User: What surface does this minibinder cover on its target, the CTP-dependent riboflavin kinase from Paenibacillus?

Target: MSDKLASIIQKMEVEKGNIEKLQHEQIRALKQLYSSVRGWFENNESKNVKITEEESLDIKTGYTELEIQFTEVHRVTIRPHVSHPEGKFFVHVNYSKEYKGLSDFKTSPTNTTKLIYSSGAWEIQPNFSFEIQNELFNEDSFMEDLEQKMFRN

Starting binder: SDEELDELIQELGKEWFQEIIKKNGPDVELLDIFRAEKGFTVKVRREGKDYYFSFEYDPLRDYYYFAGVKKV

Structure prediction before any mutation:
Amino acid sequence: MSDKLASIIQKMEVEKGNIEKLQHEQIRALKQLYSSVRGWFENNESKNVKITEEESLDIKTGYTELEIQFTEVHRVTIRPHVSHPEGKFFVHVNYSKEYKGLSDFKTSPTNTTKLIYSSGAWEIQPNFSFEIQNELFNEDSFMEDLEQKMFRN
Amino acid sequence: SDEELDELIQELGKEWFQEIIKKNGPDVELLDIFRAEKGFTVKVRREGKDYYFSFEYDPLRDYYYFAGVKKV
Repeated sequence: MSDKLASIIQKMEVEKGNIEKLQHEQIRALKQLYSSVRGWFENNESKNVKITEEESLDIKTGYTELEIQFTEVHRVTIRPHVSHPEGKFFVHVNYSKEYKGLSDFKTSPTNTTKLIYSSGAWEIQPNFSFEIQNELFNEDSFMEDLEQKMFRN
Repeated sequence: SDEELDELIQELGKEWFQEIIKKNGPDVELLDIFRAEKGFTVKVRREGKDYYFSFEYDPLRDYYYFAGVKKV
């Protein structure tokens, strides 16, 4: 009985260690993403763009959200989602338009883009496609996604 | 209420389908929008094949998001 208990506890300690290692890797990937995004706005044309970073609502140490405020109306929020069905990790890019005092804008699937971290790189999961073939998330693909989501007819 | 939820998923599903038309052209058919375990599903037919677009609810942030597409 006590040998069985010791074995069970050891398995739990190994699992805890693996979870902590995974969380560290995820946070590093997230910081890489945010560093890239911040770099795309280091130019004179975006001098009025405000980027802030705050702790995620998920209340996990080290996971943060990035907010890009382009104007009083136009905002992009980048949020991690940490899920434990098999330890999945992904990011939502949410595009929103709202004016101060007009708070009835709702986030919807059509203004949200999913990013997946794979093999050291962030990728966009395509919206509105019958076959999902991810593409690299970089300055060009972000700007295309931003225009598409923010300025659709 | 259940009626309000059904109205919302119909609205969101139809909005998604309109974007499908814009990206893929008009030769697609909306077959159904219905509740699912984690949110809702939009069933679409294209070239004689049926596809389920799945959407899940995030209770922390109170919104639906696209979760994936699967050929039926």

Reply: It covers a strand face around target R79 and H92, plus loops carrying P109, F128 and F130. The binder's first helix lies against those loops, and its strands reach both regions. Every structure and outcome here reflects a prediction of the interface, with nothing measured in a lab.

User: What does the binder replacement Y65N do in the first round?

Reply: Predicted affinity falls. Asparagine still touches target H92 and adds a hydrogen bond to it, but that apparently does not make up for losing the aromatic ring. The starting design remains the running best.

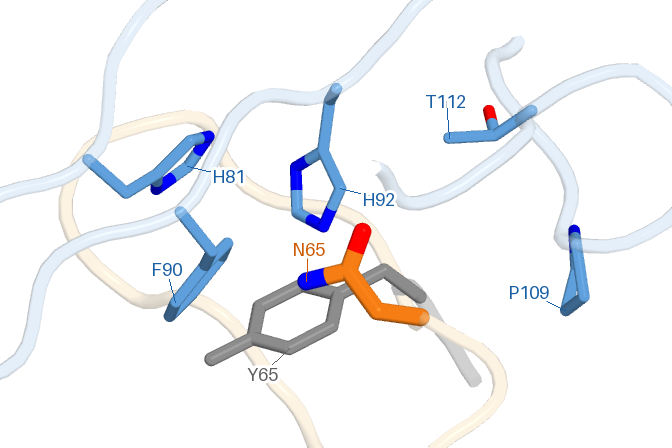
Y65N near target H81, F90 and H92, with the old side chain gray, the new one orange and target residues blue. Each close-up shows one of several predicted models, with close polar atoms joined by dashes; the text follows the consensus of the predictions, so the two can differ.

User: What about L8A, E19N and F53H?

Reply: The calculation strongly disfavors them. Originally, binder E19 forms a salt bridge with target R152, F53 rests on target S129 and F130, and L8 only grazes the target. The variant cannot be placed reliably, so its contacts are unknown.

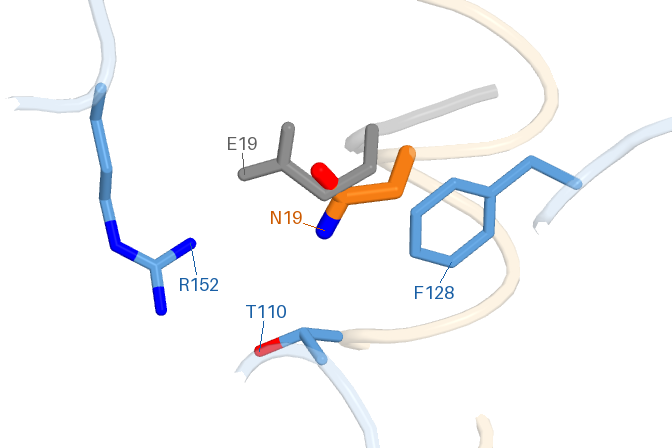
E19N with target T110, F128 and R152.

User: And E15Y, N24K and L60F?

Reply: They are predicted to be very harmful. Beforehand, binder E15 hydrogen-bonds to target T110 and N24 to the backbone of target F128, while L60 touches target D58. Again no dependable arrangement emerges to show which replacement matters.

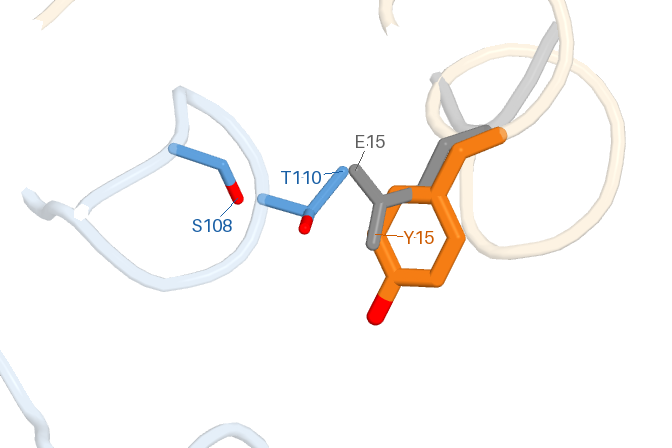
E15Y, overlaid on the earlier design's pose, beside target S108 and T110.

User: How do I20M, R61Y and Y64W fare?

Reply: The modelled interaction gets much weaker. Binder positions 20 and 64 keep their partners, but loop residue 61 loses its salt bridge to target E65, and binder K23 loses its hydrogen bonds. Those polar losses may contribute.

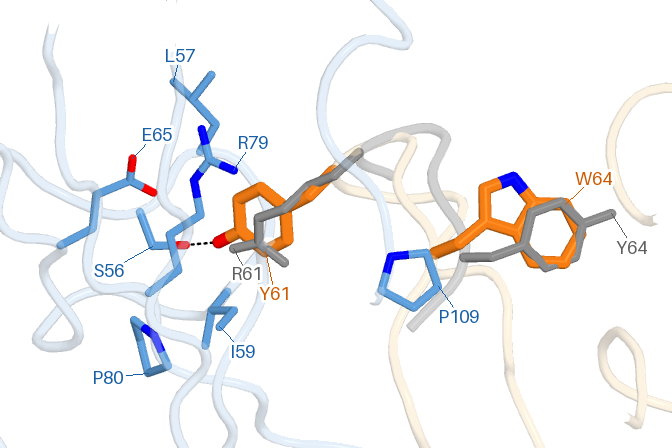
R61Y and Y64W with target S56, E65, R79 and P109.

User: What happens with R46S, F53Q and A67I?

Reply: Predicted affinity drops. Binder I67 gains a backbone hydrogen bond to target K114, and S46 still touches target F130. However, Q53 only brushes F130, so lost packing between aromatic rings is a plausible cause.

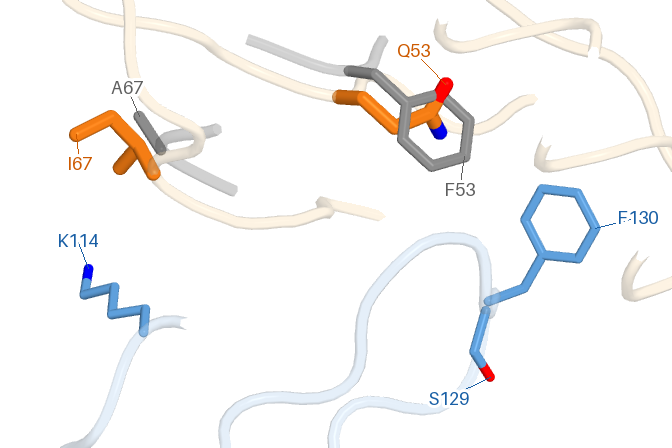
F53Q and A67I with target K114, S129 and F130.

User: What does Y63F do?

Reply: The modelled interaction gets stronger, making this the running best. Removing the hydroxyl from this fourth-strand residue trades a hydrogen bond to target H92 for packing against it, while contact with target T107 stays. The site seems to prefer a plain nonpolar ring.

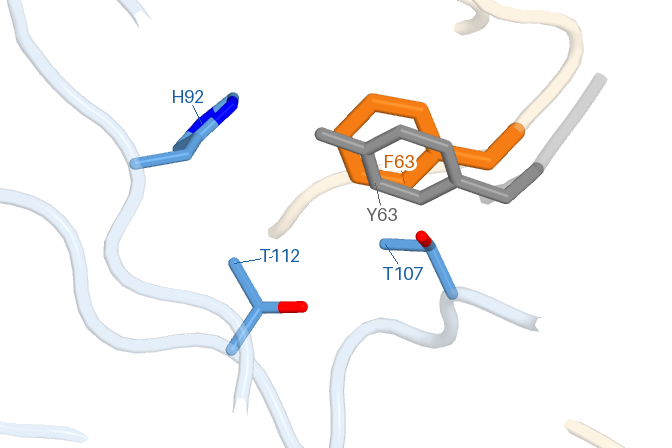
Y63F with target H92, T107 and T112.

User: With F63 carried forward, what about L12M, K22H and V69T?

Reply: The calculation disfavors this round. On the helix, M12 settles against target P109 and H22 stays peripheral. On the fourth strand, T69 loosens valine's contact with target I132, perhaps because a polar group suits that greasy neighbor less well.

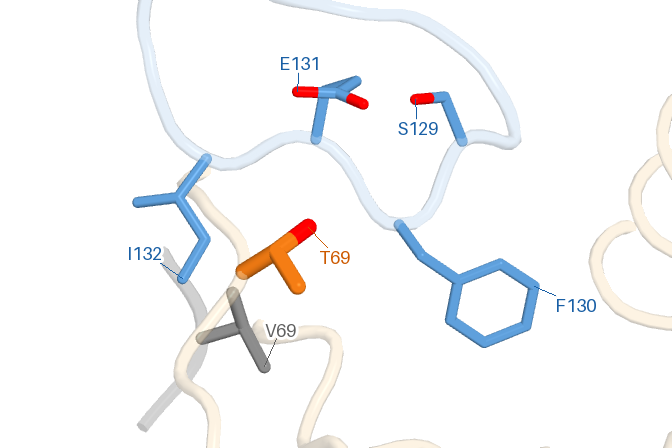
V69T with target S129, F130 and I132.

User: And W16Y, E19L and K23E?

Reply: Predicted affinity rises, and these helix replacements join F63 in the running best. Binder Y16 keeps target P109 and F128 but releases T110 and N127. L19 lies against target T110 and F128 as glutamate did, and E23 touches target F128 and S129 without lysine's hydrogen bonds.

Binder F53 and F55 now also reach target F128, and N24 adds a hydrogen bond to the backbone of target F130. A more hydrophobic enclosure of F128 may explain the gain, though no replacement can take sole credit.

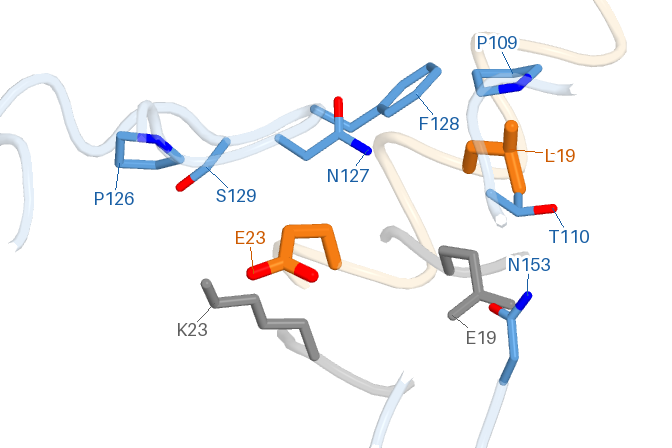
K23E and E19L with target T110, N127, F128 and S129.

User: On that design, how does V28F fare?

Reply: It is predicted to be very harmful. This loop position still touches target F130, but binder V44 no longer does. The larger ring may crowd the pocket that holds F130.

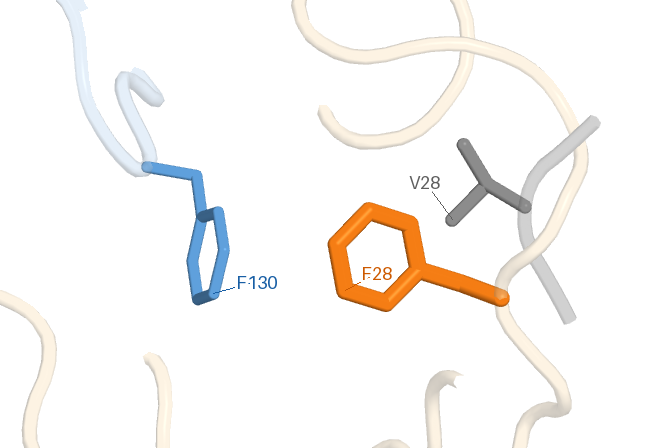
V28F beside target F130.

User: What about F63A?

Reply: The modelled interaction weakens. In the running best, binder F63 spreads across target T107, S108, P109 and T112. Alanine reaches only T107, suggesting that the ring's breadth matters.

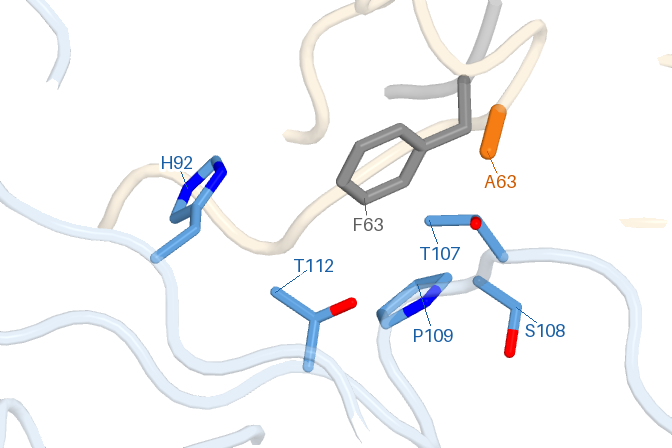
F63A with target T107, S108, P109 and T112.

User: And F63V, Y64E and A67K together?

Reply: Predicted affinity falls sharply. Valine likewise keeps only target T107, E64 remains marginal, and K67 gains a backbone hydrogen bond to target K114. Binder E56 also loses its salt bridge to target K88, so the missing ring may be only part of the cost.

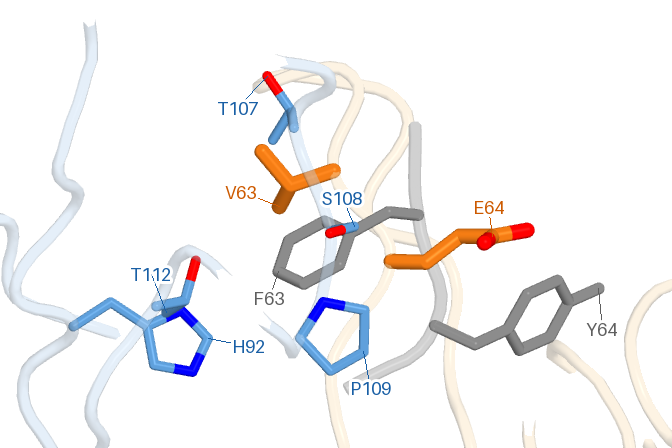
F63V and Y64E with target T107, S108, P109 and T112.

User: What does F63R do?

Reply: It is disfavored by the calculation. Arginine hydrogen-bonds to target T107, including its backbone, but gives up the ring's packing. Polar bonds seem a poor substitute here.

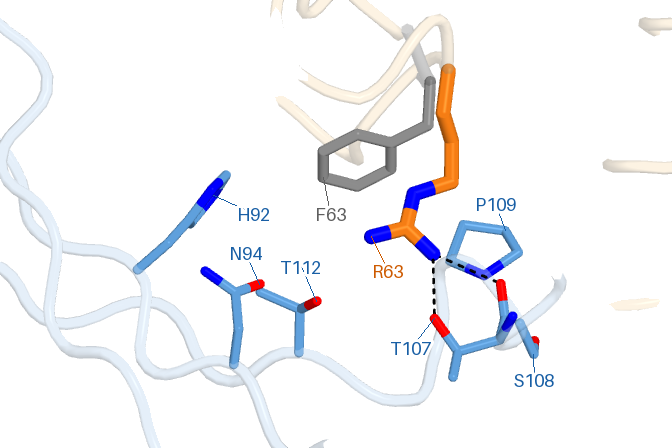
F63R with target H92, N94, T107 and P109.

User: How about E23R?

Reply: It is predicted to be harmless, with no clear gain, so the running best keeps E23. Either side chain rests on target F128 and S129, suggesting that the sign of the charge matters little.

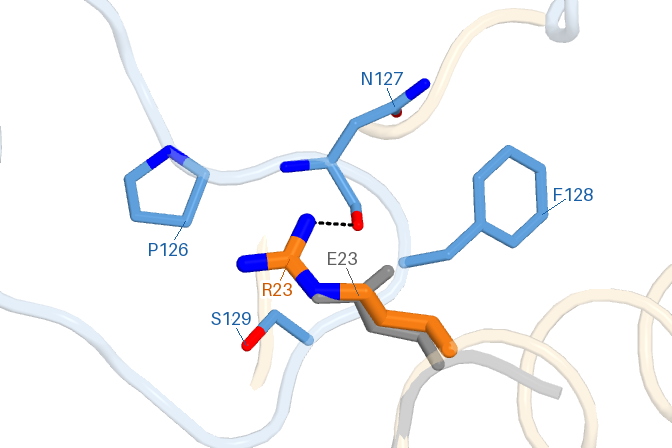
E23R with target N127, F128 and S129.

User: What comes of N24D, R61I and Y64H?

Reply: The modelled interaction becomes far weaker. Binder D24 loses asparagine's hydrogen bonds to the backbone of target F128 and F130, plausibly because aspartate lacks the amide donor. I61 exchanges target R79 for H92, and H64 still just skims target P109. This round cannot separate their effects.

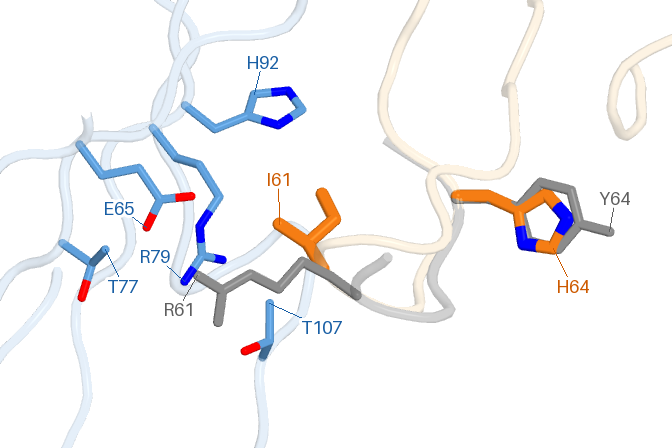
R61I and Y64H with target R79, H92 and T107.

User: And E23D, Y51W and R61W?

Reply: Predicted affinity drops steeply. Binder W61 adds contacts with target T77, H92 and N94, and W51 stays on target F130. Meanwhile D23 leaves target S129, and binder N24 loses its bond to the F130 backbone. A disturbed fit around that loop may outweigh the added surface.

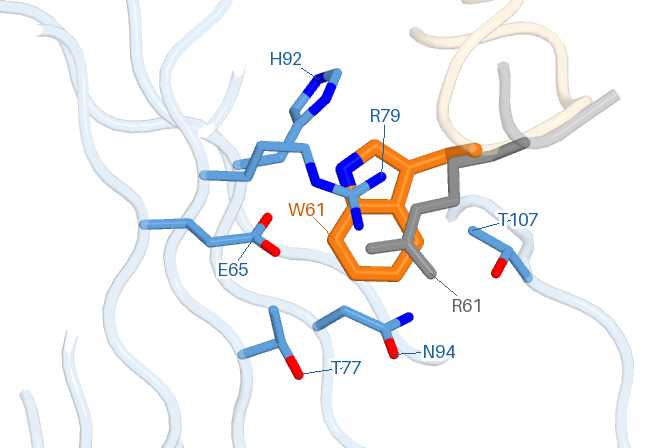
R61W with target T77, R79, H92, N94 and T107.

User: What does D58L on the binder do?

Reply: Predicted affinity is essentially unchanged, and aspartate stays. Both side chains lean on target H81 from the third strand, so this contact does not appear to need a charge.

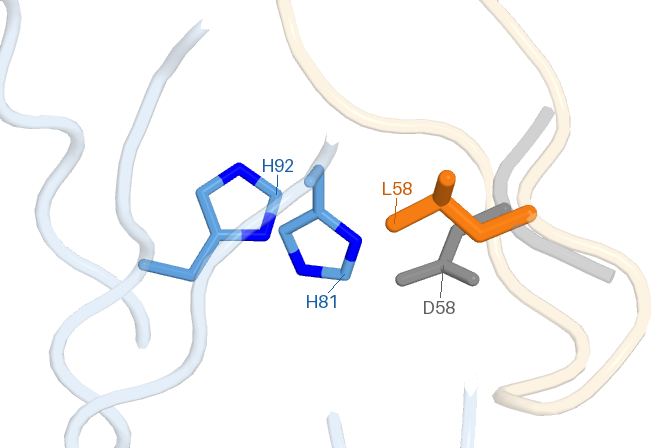
Binder D58L with target H81 and H92.

User: What about F66N?

Reply: The calculation heavily disfavors it. Asparagine gains backbone hydrogen bonds with target K114 and N127 but loses phenylalanine's contact with target F128. Covering that ring from the fourth strand appears more valuable.

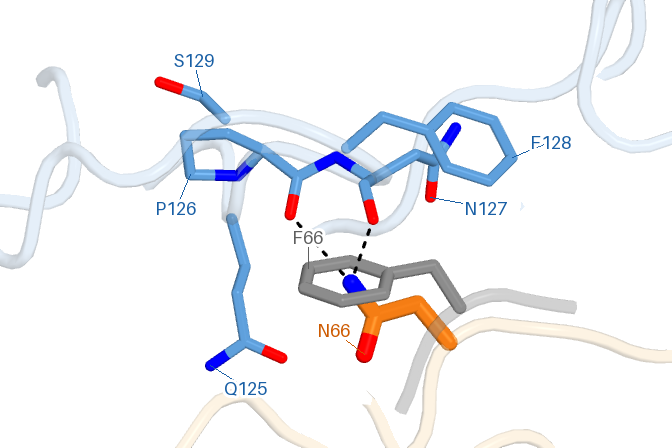
F66N with target Q125, N127 and F128.

User: Which design comes out best overall?

Reply: The one carrying W16Y, E19L, K23E and Y63F. Its predicted affinity exceeds the starting design's, and its interface is modelled with confidence.

Final binder: SDEELDELIQELGKEYFQLIIKENGPDVELLDIFRAEKGFTVKVRREGKDYYFSFEYDPLRDFYYFAGVKKV

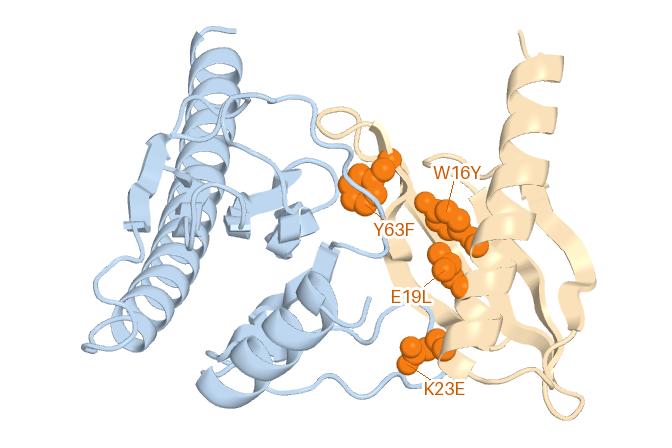
The final complex, with the target pale blue, the binder pale orange and side chains that differ from the start as orange spheres.

User: What does this target want from a binder?

Reply: The predictions favor a snug, largely hydrophobic enclosure of target F128 and F130. Binder Y16, L19, F53, F55 and F66 surround the former, while V28, V44, R46, Y51, F53 and V69 line the latter. They favor a compact side chain at 28 and aromatic rings at 63, 65 and 66, with phenylalanine the best tried at 63. The binder's N24 amide, which holds the target loop's backbone, and R61 also look worth keeping, though both change only alongside other replacements. Binder positions 23 and 58 tolerate the single replacements tried.

The calculations argue against adding bulk beside target F130 and against trading aromatic packing for hydrogen bonds, an exchange that lowers predicted affinity at binder positions 63, 65 and 66 alike.